Student: The target is a response regulator from Bacteroidota, possibly a single domain of it: MLNSGPIILIEDDTDDQELIGKAIREVGMSNEIIYLDNGADALQFLVTTTVQPFIILCDMNMPKMNGIELKMRIDENKELRKKSIPFVFFSTTANKMTVNLAYTKMTVQGFFEKSDQYKELVRTLKIIFDYWRESIHPNS

The starting design is a 93-residue minibinder: MEEVLKLLDEVLKEEVFKNLREEAAELIREALNNAKGNPELYEEIVRFLKHKLRAMKKVSASLTPKEKYKFLTSVVLTEIGVGMQRVKEKLAQ

Computed backbone of the complex, before any changes:
């Protein structure tokens, strides 16, 4: 199925990368997971890749280029916008200013809190992936 | 517009969503009012918002109240924001 494009996980904490990756598998997703640990490398990957990612899960707080900067760079790039890759913030920190910026300036598909409880993490990811499937996805 | 707002009310019918429902309605009105001068764009945004709201309703049907709260508070405003951005981009062309 062409909905089998890679899940792009952008997270600088390797423990969170491992935990989220494990949770994605427990949800039942067999997609390749591409792990990136900062916004600059993520942007480079997205600009150069020839595959269509299924979804981007992005932490907000990262060194070099944070998640908001990355999303703004993606939105400024015409070719990346045409790909209409679903972009979801998945962060332990959600403040009102950040959420307000996300829906006034960016085309994100959601803003979800990472739970430090593994069972809730799996449940949250299942809801995200179920919604994306149902939504028929790319913003274009 | 009234079709979209009716569907929003169905999706966010519970009292816990009162404030979210009011804010979402304001943003939907803003997006559609901005698109009124372009009937093709207006209908595009109506279709987009109805599709997203229907997807939210369908997914919500199988969620517990706690899960539904987390889910809808995470996606409603951001998806409306996508619609608003489409209007902004089309009008700038």
């Amino acid at each position: 199925m062409l909905n089998s494009g890679p899940i792009i996980l952008i997270e600088d904490d390797t423990d969170d990368q491992e935990l989220i990756g494990k949770a994605i598998r427990e949800v039942g997703m067999s997609n390749e997971i591409i792990y990136l640990d900062n916004g600059a490398d993520a942007l480079q990957f997205l600009v150069t890749t020839t595959v269509q990612p299924f979804i981007i899960l992005c932490d907000m707080n990262m060194p070099k280029m944070n998640g908001i900067e990355l999303k703004m760079r993606i939105d400024e790039n015409k070719e990346l916008r045409k790909k209409s890759i679903p972009f979801v913030f998945f962060s332990t920190t959600a403040n009102k200013m950040t959420v307000n910026l996300a829906y006034t300036k960016m085309t994100v598909q959601g803003f979800f809190e990472k739970s430090d409880q593994y069972k809730e993490l799996v449940r949250t990811l299942k809801i995200i992936f179920d919604y994306w499937r149902e939504s028929i996805h790319p913003n274009s | 517009m009234e079709e979209v707002l009716k569907l929003l009310d169905e999706v966010l019918k519970e009292e816990v969503f009162k404030n979210l429902r009011e804010e979402a309605a304001e943003l939907i009105r803003e997006a559609l009012n901005n698109a009124k001068g372009n009937p093709e764009l207006y209908e595009e945004i109506v279709r987009f918002l109805k599709h997203k709201l229907r997807a939210m309703k369908k997914v919500s049907a199988s969620l517990t109240p706690k899960e539904k709260y987390k889910f809808l508070t995470s996606v409603v405003l951001t998806e409306i924001g996508v619609g608003m951005q489409r209007v902004k981009e089309k009008l700038a062309q």

How does it sit?

Tutor: Every structure and every verdict on binding here comes from computation, not experiment. The binder mainly uses helices 3 and 4. Its A55, M56, V59, F71, V75 and E79 gather around target Y131, while its L27 and L77 rest on target Y103. Salt bridges join binder K58, E67, K70 and E89 to target E134, R123, E120 and R81, respectively. This is our initial working design.

Student: The first candidate makes the binder mutations A55S and F71Y. A55 touches target Y131, E134 and S135; F71 touches target F112, I127 and Y131. What happens?

Tutor: The pair is predicted to be very harmful, leaving no reliable pose. Both add hydroxyls at a largely nonpolar patch, which may be costly, but neither can be blamed alone.

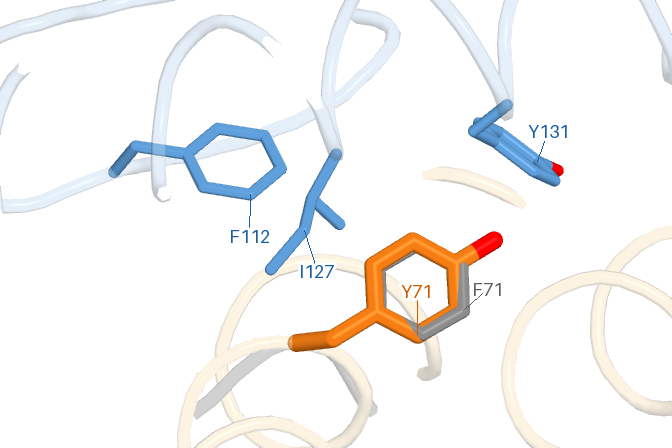
F71Y laid onto the earlier pose, with the old side chain gray, the new one orange, and target F112, I127 and Y131 blue. Only one of the repeated predictions is pictured each time, with dashes for its possible hydrogen bonds; the discussion ignores those that don't recur across predictions.

Student: What about F71Q alone, against those same three residues?

Tutor: It is predicted to be harmful. Glutamine keeps only target I127, and its polar amide probably suits the two aromatic rings poorly.

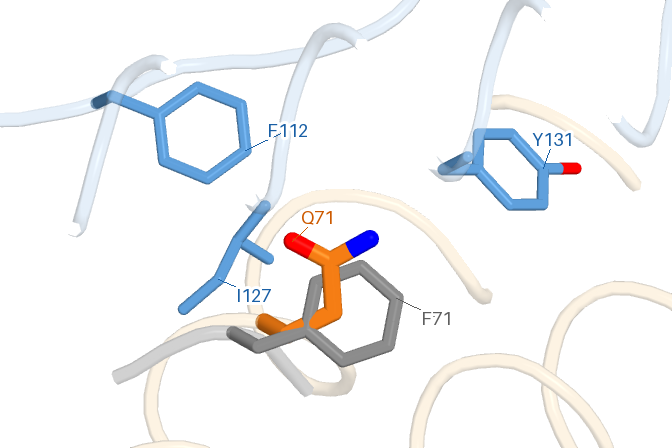
F71Q beside target F112, I127 and Y131.

Student: V82, on helix 4, rests on target T107. How does V82H fare?

Tutor: It is predicted to be harmless but no better, so valine stays. Histidine only grazes target T107 and Q109, suggesting that snug packing here is dispensable.

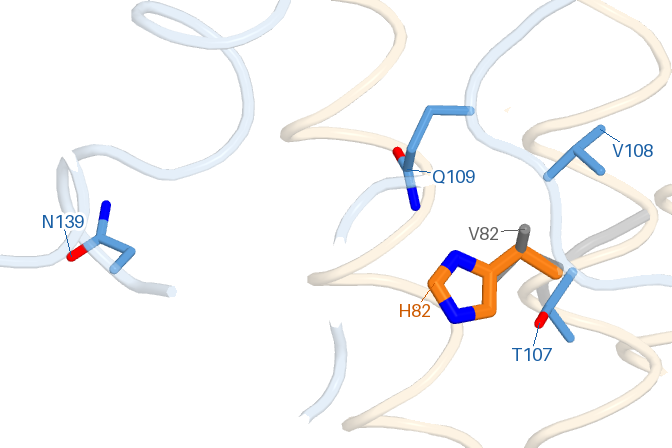
V82H with target T107, V108, Q109 and N139.

Student: And V59A, where helix 3 meets target Y131?

Tutor: The prediction is neutral, and the mutation is left behind. Alanine still reaches Y131, so a smaller nonpolar group apparently suffices.

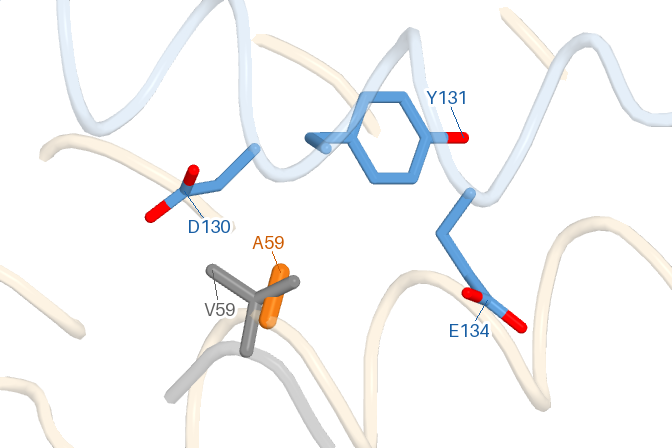
V59A near target D130, Y131 and E134.

Student: K52, on helix 3, hydrogen-bonds to target S135. What does K52E do?

Tutor: Reversing the charge is predicted to be harmful. Glutamate hydrogen-bonds to both target Y131 and S135, so its contacts don't explain the decline. Lysine's positive charge may matter.

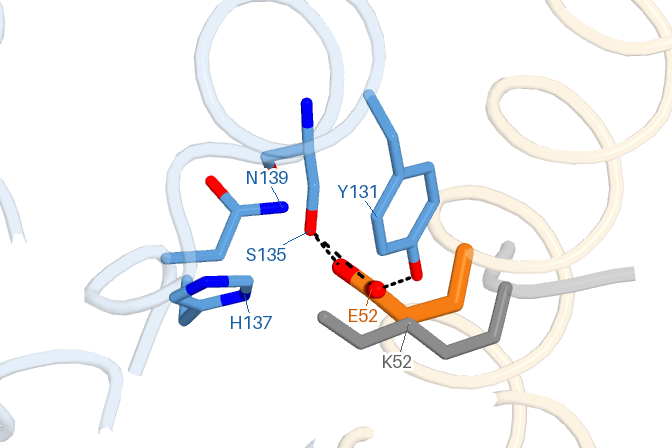
K52E with target Y131, S135, H137 and N139.

Student: G83A and R86I change helix 4 residues with no steady target contact. Any effect?

Tutor: Together they are predicted to be harmless, with no gain, and are not kept. Neither new residue engages the target, which is probably why.

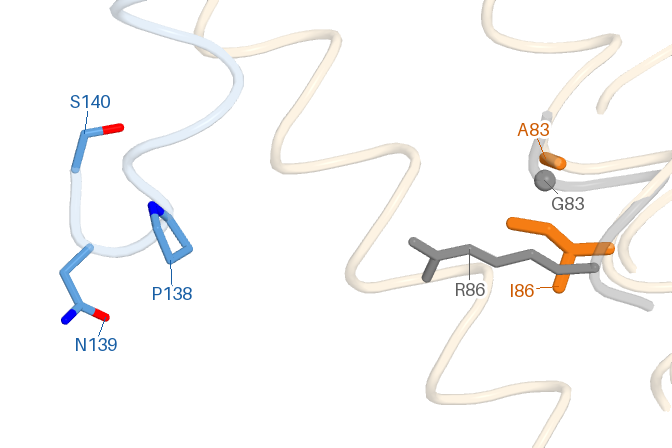
G83A and R86I with target P138, N139 and S140.

Student: M56 on helix 3 touches target Y131, and L77 on helix 4 touches target Y103. What of M56N with L77M?

Tutor: This candidate is predicted to be very harmful, and it cannot be placed confidently on the target. Shorter, polar asparagine may cover Y131 poorly, or methionine may fit Y103 badly; the effects can't be separated.

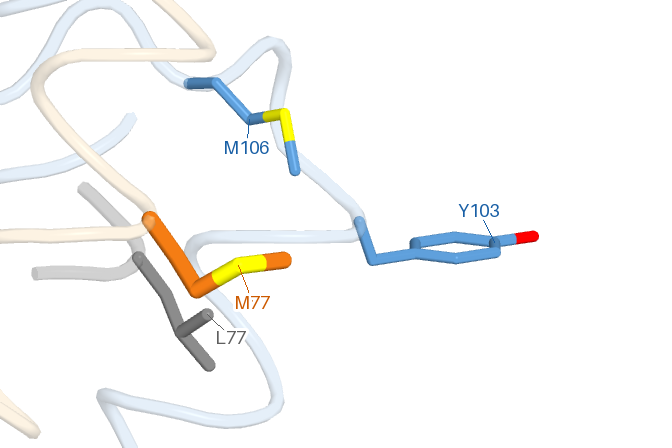
L77M beside target Y103 and M106.

Student: K88, late in helix 4, has no stable target partner. How about K88R?

Tutor: It is predicted to be neutral, so lysine remains. Arginine keeps the charge and just brushes target T104, apparently too lightly to count.

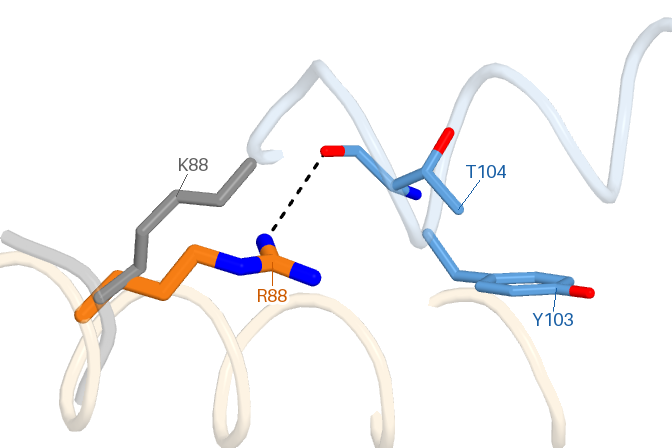
K88R near target Y103 and T104.

Student: E67, on helix 4, lies against target I127 and forms a salt bridge with target R123. What comes of E67M?

Tutor: It is predicted to be harmless, though it earns no place in the working design. Methionine keeps I127 and loses R123, so that salt bridge seems expendable.

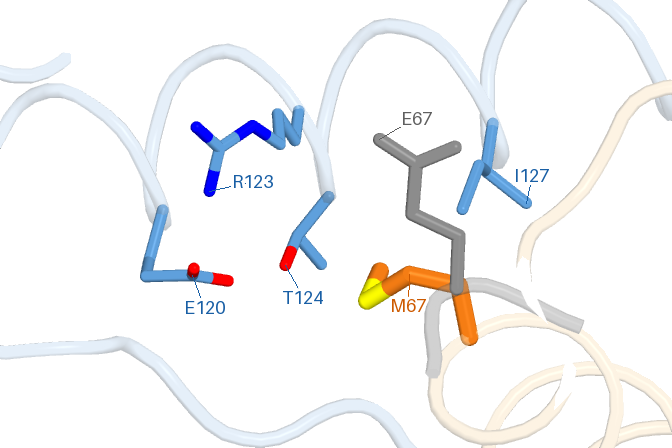
E67M with target E120, R123, T124 and I127.

Student: Back to F71, against target F112, I127 and Y131. What about F71L?

Tutor: It is predicted to be helpful and enters the working design. Leucine holds all three contacts. Binder K70 gains a hydrogen bond to target T124, while binder V59 and V75 reach target D130 and W132, respectively. A smaller hydrophobic side chain may let the helices settle closer.

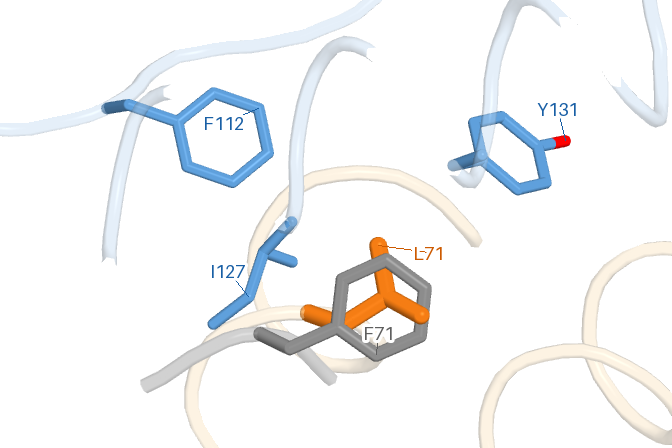
F71L beside target F112, I127 and Y131.

Student: In this design, K52 hydrogen-bonds to the backbone of target S135. And K52V?

Tutor: Valine is predicted to be very harmful, and no dependable pose emerges. Its side chain cannot hydrogen-bond, lacks the charge and is poorly suited to helices, any of which could contribute.

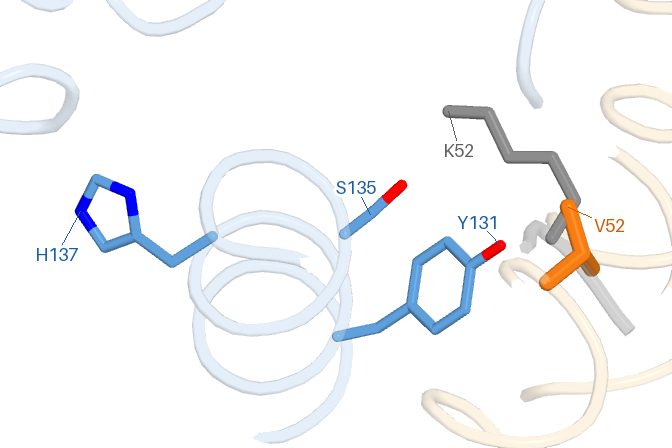
K52V with target Y131, S135 and H137.

Student: L71 now touches target F112, I127 and Y131. How does L71S compare?

Tutor: It is predicted to be very harmful. Serine retains only I127, and binder K70 loses its bond to target T124. As with glutamine, both aromatic contacts vanish, suggesting that this site needs nonpolar bulk.

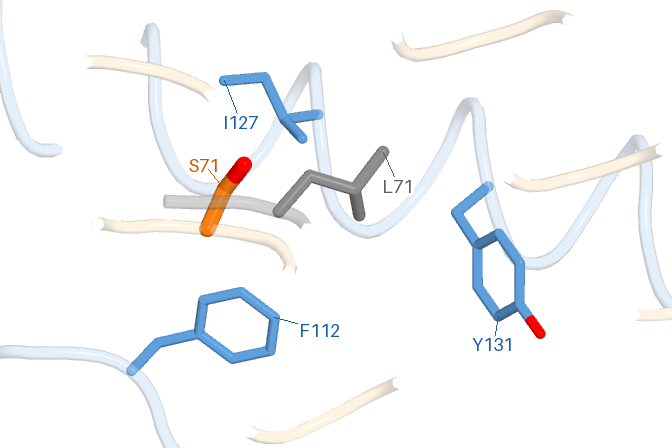
L71S beside target F112, I127 and Y131.

Student: What if K52H, at the bond to target S135, comes with V82I, at the contact with target T107?

Tutor: The combination is predicted to be harmful. Histidine only skims target Y131 and S135, while isoleucine covers T107 and adds target Q109. Losing lysine would fit the earlier results as a cause, but V82I is never tried alone.

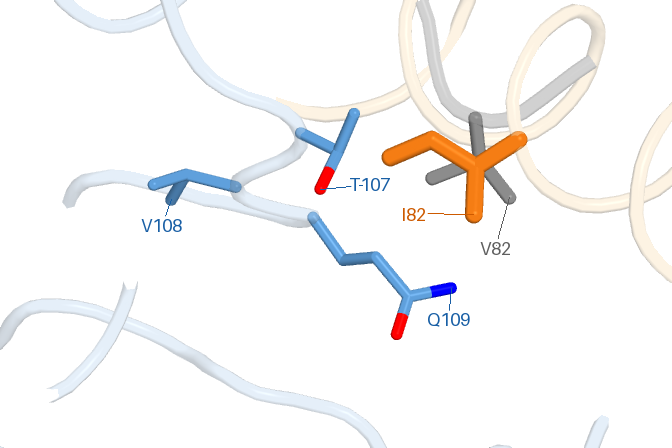
V82I with target T107, V108 and Q109.

Student: On helix 3, H51 hydrogen-bonds to the backbone of target S135, and M56 touches target Y131. What do H51F and M56H do together?

Tutor: They are predicted to be very harmful. Phenylalanine lies against target S135, I136 and H137 without that bond, and the new histidine hydrogen-bonds to Y131. Binder A55 loses Y131 and contacts shift along helix 4, so the pair may disturb how the binder sits.

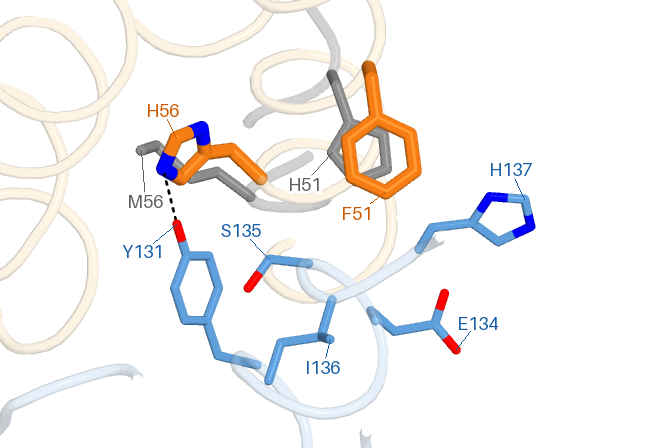
H51F and M56H with target Y131, E134, S135, I136 and H137.

Student: Q85, on helix 4, rests against target T107. What about Q85S?

Tutor: It is predicted to be neutral and is not carried forward. Serine hardly reaches T107, which suggests glutamine contributes little there.

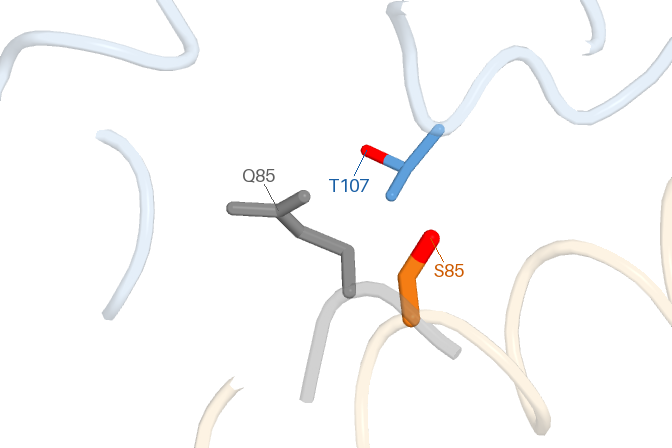
Q85S near target T107.

Student: Also on helix 4, S74 hydrogen-bonds to the backbone of target F111 and touches target F112, while E79 hydrogen-bonds to target Y131. How do S74G and E79Q fare?

Tutor: The pair is predicted to be helpful and joins F71L in the working design. Glycine makes a backbone-to-backbone hydrogen bond with F111. Glutamine keeps Y131 and adds bonds to target Q109, including its backbone. Glycine may allow a close approach, and an amide can donate hydrogen bonds where a carboxylate cannot, but the credit can't be divided.

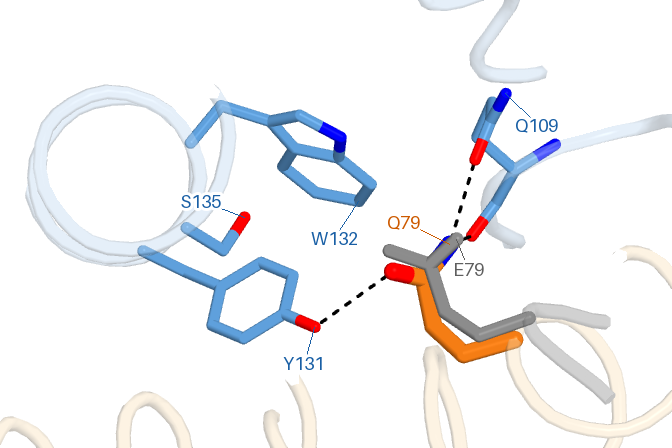
E79Q with target Q109, Y131, W132 and S135.

Student: And Q85H, replacing the glutamine that touches target T107?

Tutor: Histidine is predicted to be helpful and is kept. It hydrogen-bonds to the backbone of target Y103, T104 and M106 and lies against target K105 and T107, while binder V82 gains target Q109. The ring probably presents its nitrogens to the end of that target helix better than flexible glutamine or short serine can present their polar groups.

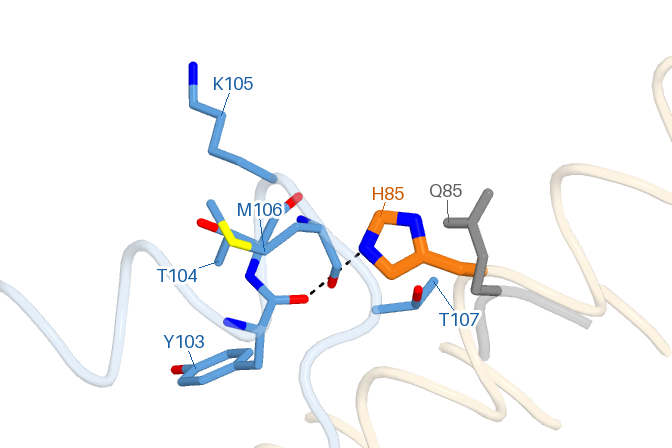
Q85H with target Y103, T104, K105, M106 and T107.

Student: Which design comes out best overall?

Tutor: The one carrying F71L, S74G, E79Q and Q85H, predicted to be far better than the start, with a confidently modelled interface: MEEVLKLLDEVLKEEVFKNLREEAAELIREALNNAKGNPELYEEIVRFLKHKLRAMKKVSASLTPKEKYKLLTGVVLTQIGVGMHRVKEKLAQ

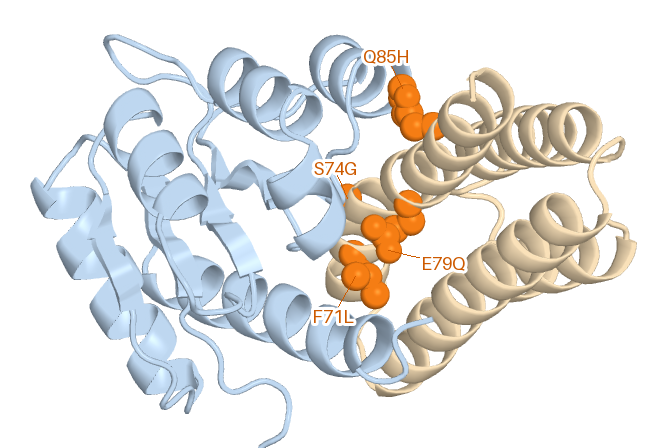
The final complex, target pale blue and binder pale orange, with side chains that differ from the start as orange spheres.

Student: So what does this target want from a binder?

Tutor: The predictions favor nonpolar cover over target F112, I127 and Y131, with leucine at binder position 71, supported by A55, M56 and V75. They also favor hydrogen bonds to the target's backbone: binder H51 and K52 to S135, the G74 and Q79 pair to F111 and Q109, and H85 to Y103, T104 and M106. Binder positions 59, 67, 82, 83, 86 and 88 appear to tolerate some change.

They disfavor polar side chains at 71 and replacing K52. Changes at 51, 55, 56 and 77 also deserve caution, though that evidence comes only from paired mutations.